Engineer: The target is a bacterial HTH merR-type domain-containing protein: MTIKEVSERYGISQDTLRYYEKAGLIPEVTRTAGGIRDYQPDDLGWLELALCMRSAGLPVNGIVEYRRLFQQGESTIPQRLKLLTDQREELLGMKQQIEQTLERLNYKISVYERAVKTGILSWDEQEKCSGDDNS

The starting nanobody is: QVQLQESGGGLVQPGGSLRLSCAASGSISGFLYMGWYRQAPGKQREQVATIYMLGFTEYADSVKGRFTISRDNAKNTVYLQMNSLKPEDTAVYYCNAVAPGGGGSVSSSWGQGTQVTVSS

Backbone model:
Amino acid sequence: MTIKEVSERYGISQDTLRYYEKAGLIPEVTRTAGGIRDYQPDDLGWLELALCMRSAGLPVNGIVEYRRLFQQGESTIPQRLKLLTDQREELLGMKQQIEQTLERLNYKISVYERAVKTGILSWDEQEKCSGDDNS
Amino acid sequence: QVQLQESGGGLVQPGGSLRLSCAASGSISGFLYMGWYRQAPGKQREQVATIYMLGFTEYADSVKGRFTISRDNAKNTVYLQMNSLKPEDTAVYYCNAVAPGGGGSVSSSWGQGTQVTVSS
């Protein structure tokens, strides 16, 4: 398959596909005698493994390390588990930060919803940080 | 090495149907792809159908619309449903599974083959 056909099949830009090869997410892709990428079943198999790990939220360097470990066989299953559990912990941390940010934003929105109705912008004592009183 | 065992071949009349099965001795979830090849007497082995990790499939032009590859990960089995069979489909059908190998290479496993004969 040409890089254009692969791009269309997986919904991935041609630049991203070239980057995946250059960055080591997949091994070097098969080329024609003229130097044109011609993805063979092996190349597509490696690509689909990388996409599976990308969809699980692994960053580029994590996918490169995952592929390196995966190639070594079953002896590296514990190290692969660690890569996945480390990513899970990072995602859980990001989730918590987003929830806290959303809670603060929702409070500010509620203050402005009242101000739209009253024509007066005021904030509660619970919203103030220490020393934020300019009365 | 995972062992592959084909079954379901046989003699069938033109226009008939067969379903081939390929049972693996271990989990098929770790393969990069699996597929079916066939070899008629005096001819080279040719690709028939391939199923990739994410479920994309590919078919030889000569079988498109008549053959369907599928898999059941819980049973570690890949299937080839062959409909509207023609005499030119007569061949030994081989199951193939491809796993990661060292250094960016791959490791292929092959079944022993099952005979399909389409004859009146």

Analyst: All structures and binding outcomes here come from computation rather than experiment.

Engineer: The first step changes the binder's L to Q at position 32 and Y to H at position 33, numbering sequentially along each chain. What happens?

Analyst: It is a poorer predicted binder. In CDR1, Q32 keeps target G45 but loses W46 and L49, while H33 keeps the hydrogen bond to target D42 but stops packing against it. Either loss could matter.

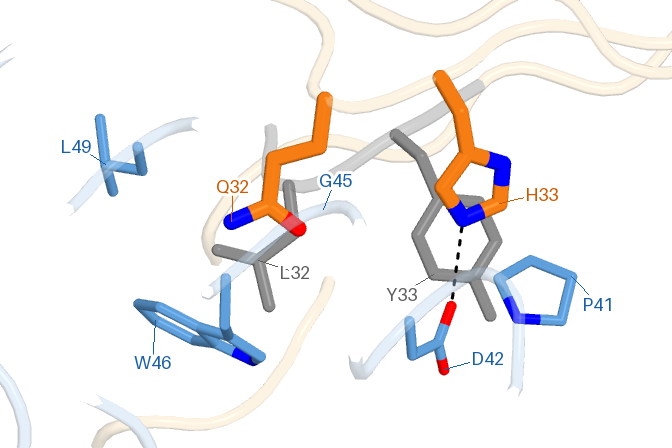
Positions 32 (L to Q) and 33 (Y to H), old side chains gray and new orange, with target D42, W46 and L49 in blue. Here and below, any dashes link polar atoms that lie close in one sampled model; the text counts only contacts that most of the models share.

Engineer: What about Y to I at position 52, G to V at 103 and G to A at 104?

Analyst: That makes a far poorer predicted binder. In the parent, the best design so far, Y52 in CDR2 rests against target P41, L44 and E48, and G104 in CDR3 makes a backbone hydrogen bond to target W46. The variant cannot be placed reliably, and no single edit can be blamed.

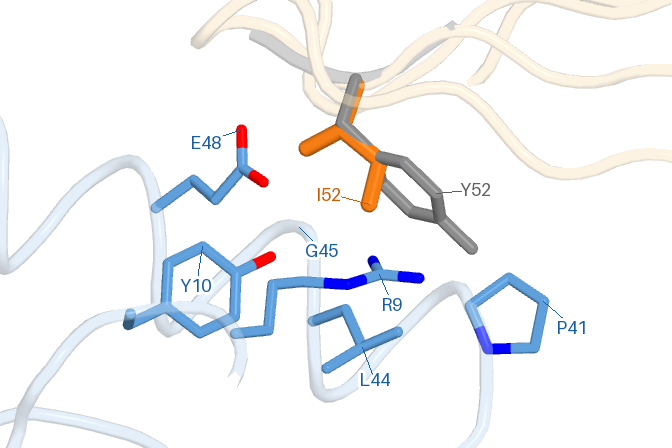
Y to I at position 52, overlaid on the parent's pose near target P41, L44 and E48.

Engineer: And Y to N at position 33?

Analyst: The result is a far poorer predicted binder, with no dependable pose. Asparagine is probably too short to replace tyrosine's packing on target P41 and hydrogen bond to D42.

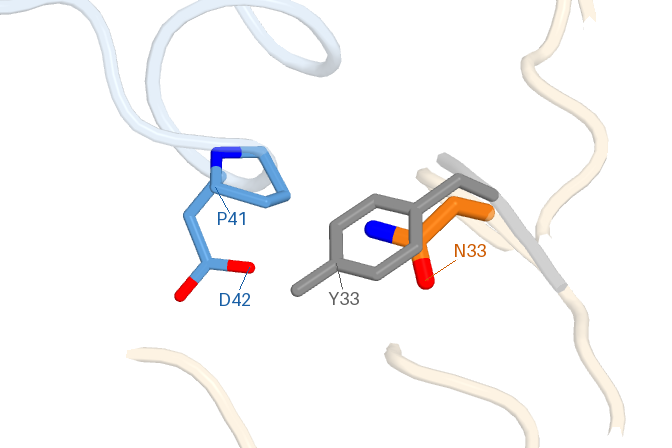
Y to N at position 33, with target P41 and D42.

Engineer: How does S to Y at position 29 fare?

Analyst: Predicted binding is about the same, so the parent stays. This CDR1 serine has no steady contact, and tyrosine only grazes target F70. Binder P100 picks up target Q71, without evident benefit.

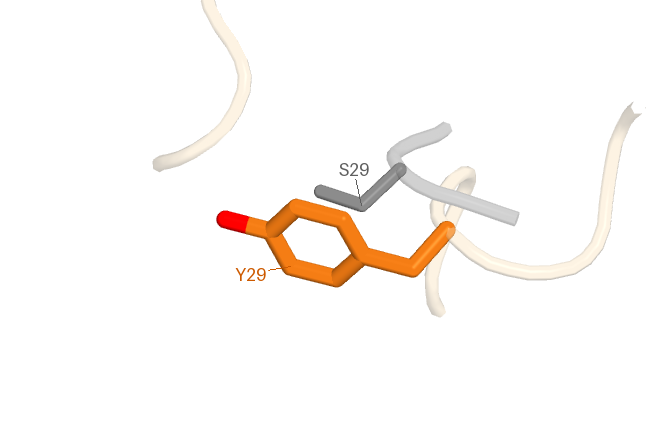
S to Y at position 29.

Engineer: Take G to S at position 104 with S to E at 105.

Analyst: The pair gives a poorer predicted binder. Position 104 loses its backbone hydrogen bond to target W46, while 105 only brushes W46 either way. The lost bond is a plausible cause, though the edits are not separated.

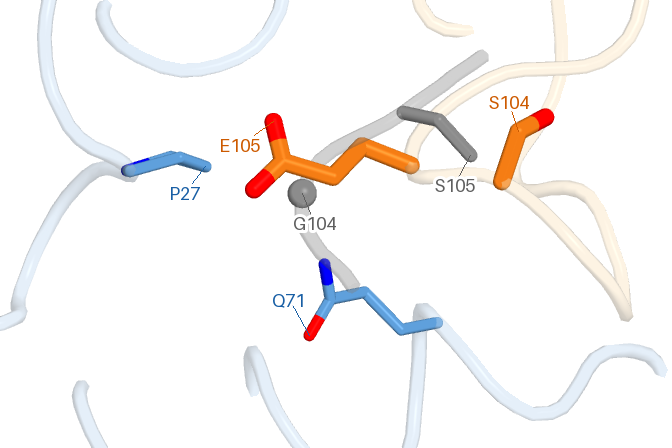
Positions 104 (G to S) and 105 (S to E), with the parent overlaid on the new pose, near target P27 and Q71.

Engineer: What about Y to F at position 33, M to G at 53 and S to Y at 105?

Analyst: This is a far poorer predicted binder, and its placement is uncertain. Phenylalanine lacks the hydroxyl for bonding to target D42, and glycine removes a CDR2 side chain lying against target E48, L49 and C52. Both may contribute.

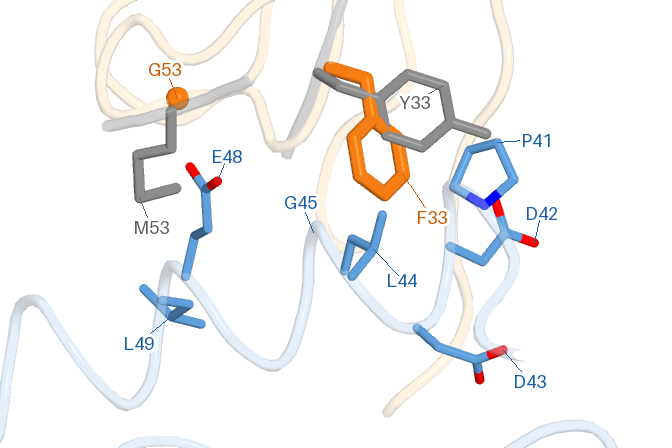
Positions 33 (Y to F) and 53 (M to G), overlaid on the parent's pose near target D42, E48 and L49.

Engineer: And F to N at position 56?

Analyst: It is a comparable predicted binder and is not kept. This CDR2 position trades aromatic packing on target R9 and Y10 for packing and a hydrogen bond with E48, apparently an even exchange.

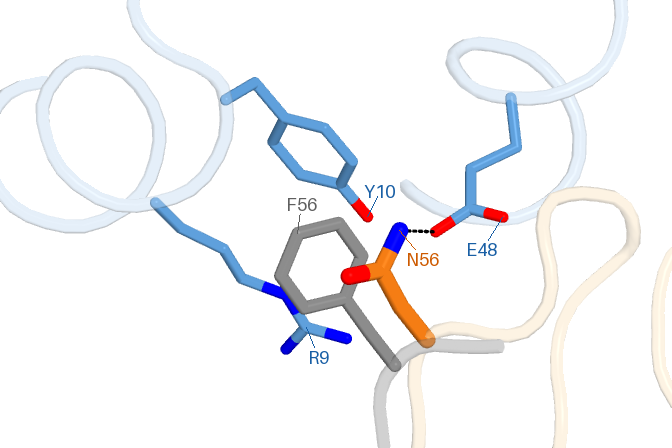
F to N at position 56, with target R9, Y10 and E48.

Engineer: Suppose it is F to D at position 56, with T to Q at 57.

Analyst: Then it is a far poorer predicted binder, without a trustworthy pose. The parent's T57 only skims target R9. Aspartate removes the ring at 56 and may put a negative charge near target E48, but that repulsion is an inference.

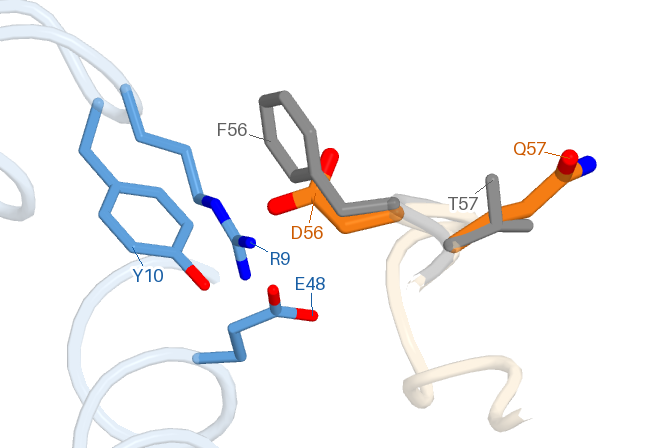
Positions 56 (F to D) and 57 (T to Q), overlaid on the parent's pose near target R9, Y10 and E48.

Engineer: What does G to A at position 103 do?

Analyst: Predicted binding hardly moves, and the parent stands. Both residues barely reach target Q71, so the added methyl seems to have little to work with.

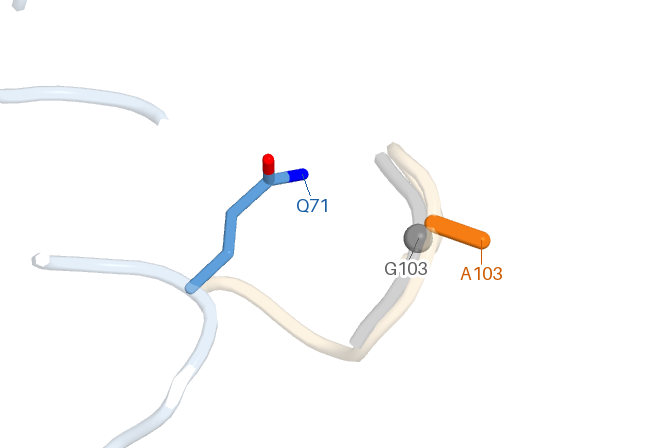
G to A at position 103, with target Q71.

Engineer: And L to S at position 32?

Analyst: Serine yields a poorer predicted binder. It keeps target G45 but loses W46 and L49, as glutamine does, suggesting that this patch needs a hydrophobic partner. Binder P100 and V106 also lose target W46 and D42 respectively, although binder L54 gains target Y10.

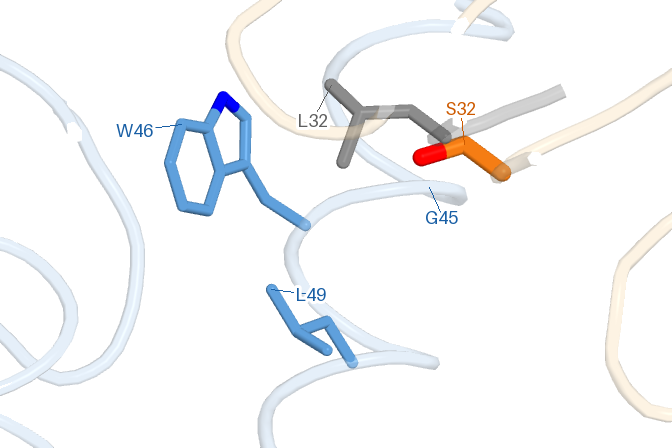
L to S at position 32, with target G45, W46 and L49.

Engineer: The next step combines L to Y at position 32, L to R at 54 and S to I at 105.

Analyst: It produces a far poorer predicted binder with no settled pose. The parent's L54 lies against target E48 and L51. Arginine may suit that partly nonpolar spot badly, or tyrosine may crowd target W46; this step cannot tell which.

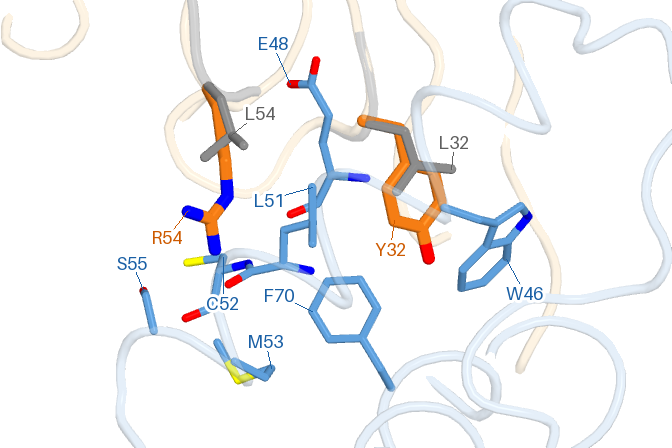
Positions 32 (L to Y) and 54 (L to R), overlaid on the parent's pose near target W46, E48 and L51.

Engineer: How about Y to V at position 52 and E to Q at 58?

Analyst: That is a far poorer predicted binder too, and cannot be positioned with confidence. Valine probably cannot span target P41, L44 and E48 as the ring does, and neutral glutamine cannot keep the salt bridge to target R9.

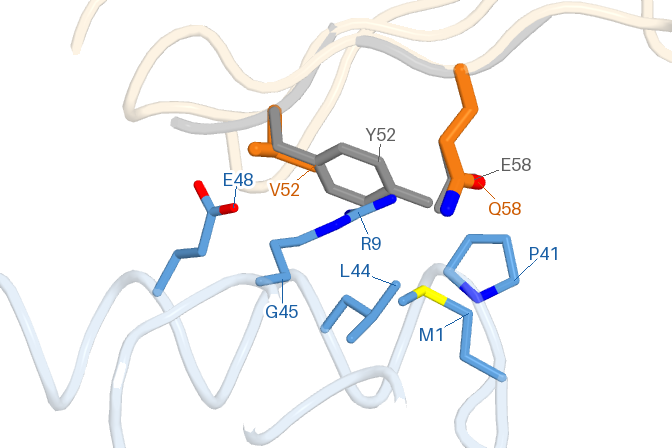
Positions 52 (Y to V) and 58 (E to Q), overlaid on the parent's pose near target R9, P41, L44 and E48.

Engineer: And Y to F at position 33 alone?

Analyst: Even alone, it makes a far poorer predicted binder, with an unresolved pose. Only the hydroxyl is removed, which points to the hydrogen bond with target D42. Histidine keeps that bond in the first step, consistent with the smaller setback there.

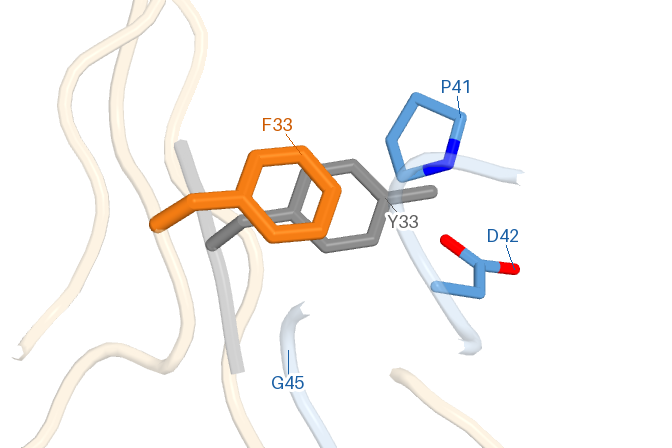
Y to F at position 33, with target P41, D42 and G45.

Engineer: What about S to Y at position 29, G to S at 30 and F to N at 56?

Analyst: This is a better predicted binder and becomes the parent. Positions 29 and 30, previously without steady contacts, now brush target F70, and S30 also grazes target E74. N56 hydrogen-bonds to target E48 and retains packing on R9. The edits at 29 and 56 are each neutral alone, so the gain may come from S30 or from the combination.

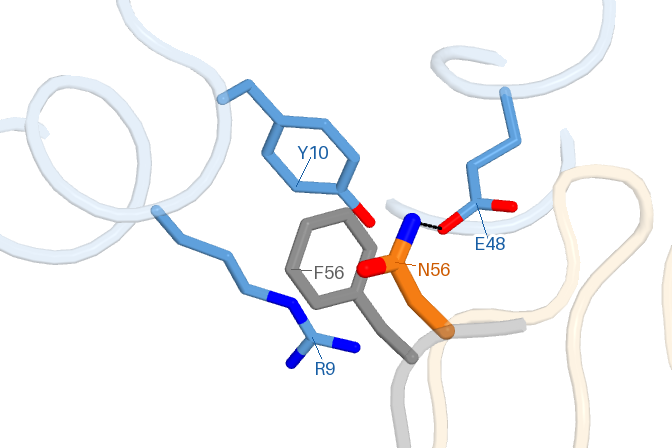
F to N at position 56, with target R9, Y10 and E48.

Engineer: On that parent, what does E to D at position 58 do?

Analyst: It gives a better predicted binder and is carried forward. The salt bridge to target R9 survives, while packing against R9 drops away. The shorter acid may sacrifice less flexibility on binding, but the contacts alone do not explain the gain.

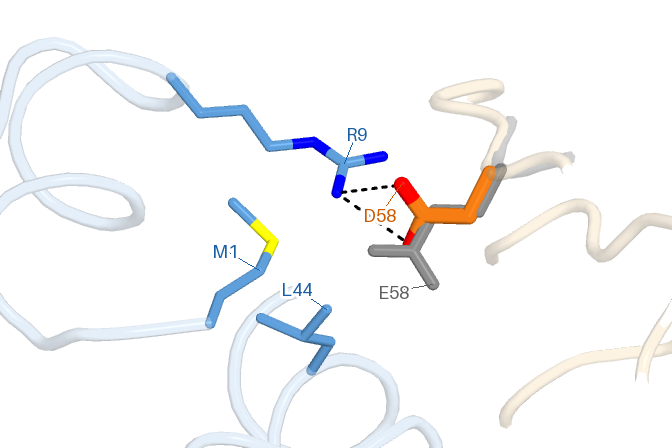
E to D at position 58, with target M1, R9 and L44.

Engineer: And Y to T at position 52?

Analyst: Threonine makes a far poorer predicted binder, lacking a reliable pose. This isolates position 52 and agrees with the steps containing isoleucine and valine: small branched side chains seem unable to replace the ring across target P41, L44 and E48.

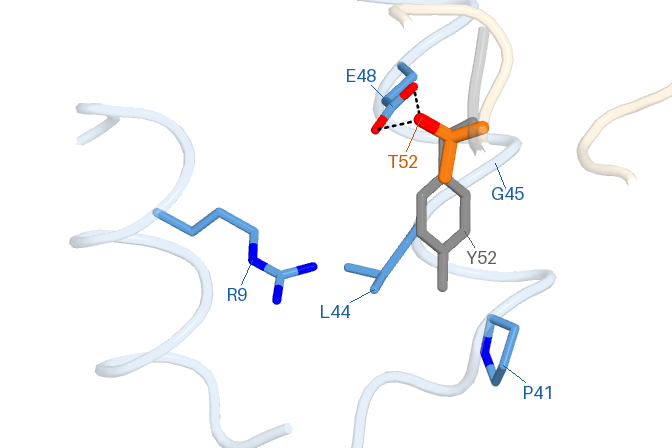
Y to T at position 52, with target P41, L44 and E48.

Engineer: How do P to A at position 100 and V to T at 106 fare?

Analyst: Together they make a better predicted binder, and both CDR3 edits are kept. A100 preserves proline's contacts with target W46, F70 and Q71. T106, similar in shape to valine, still packs against target D42 and adds a hydrogen bond to it. Binder S30 also gains a hydrogen bond to target E74. These bonds may explain the gain, but neither edit is tested alone.

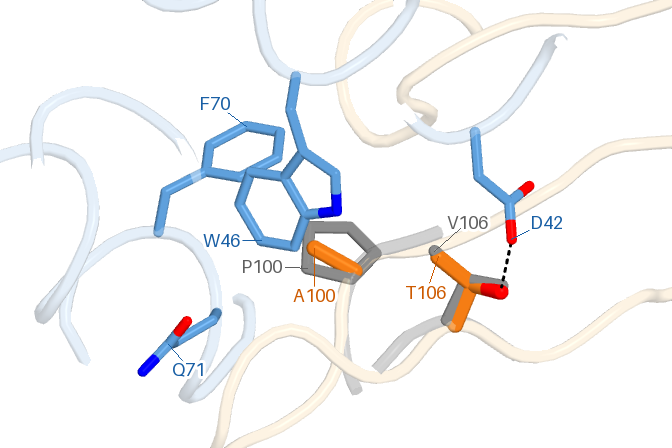
Positions 100 (P to A) and 106 (V to T), with target D42, W46, F70 and Q71.

Engineer: And L to T at position 32?

Analyst: It is a far poorer predicted binder, so leucine stays. Threonine touches target G45 and F70 but loses W46 and L49, and binder S30 loses its bond to target E74. Leucine's nonpolar reach again appears important.

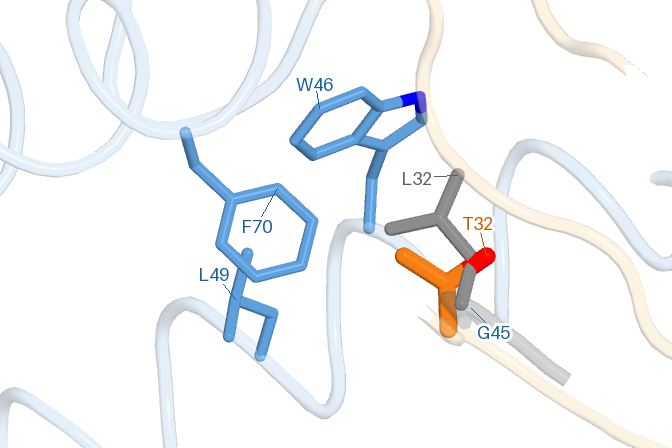
L to T at position 32, with target G45, W46, L49 and F70.

Engineer: Which design is best overall?

Analyst: The current parent, a far better predicted binder than the start, with a confidently modelled interface. It carries Y29, S30, N56, D58, A100 and T106: QVQLQESGGGLVQPGGSLRLSCAASGSIYSFLYMGWYRQAPGKQREQVATIYMLGNTDYADSVKGRFTISRDNAKNTVYLQMNSLKPEDTAVYYCNAVAAGGGGSTSSSWGQGTQVTVSS

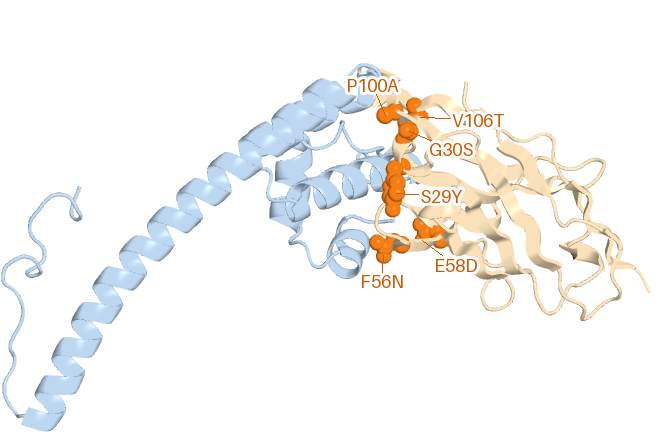
The final complex, target pale blue and binder pale orange, with side chains that differ from the start as orange spheres.

Engineer: What does this target want from a binder?

Analyst: The predictions favor leucine at 32 against target W46 and L49, tyrosine at 33 bonding to target D42, and tyrosine at 52 across target P41, L44 and E48. Binder M53 and L54 add nonpolar packing and backbone bonds to target E48, though neither is edited alone.

Around that core, they favor short polar side chains: aspartate at 58 for target R9 and, within combined edits, serine at 30, asparagine at 56 and threonine at 106 for target E74, E48 and D42 respectively. Alanine suffices at 100. They disfavor polar replacements at 32, phenylalanine or asparagine at 33, and small branched residues at 52. Less certainly, they argue against an acid at 56 or replacing glycine at 104.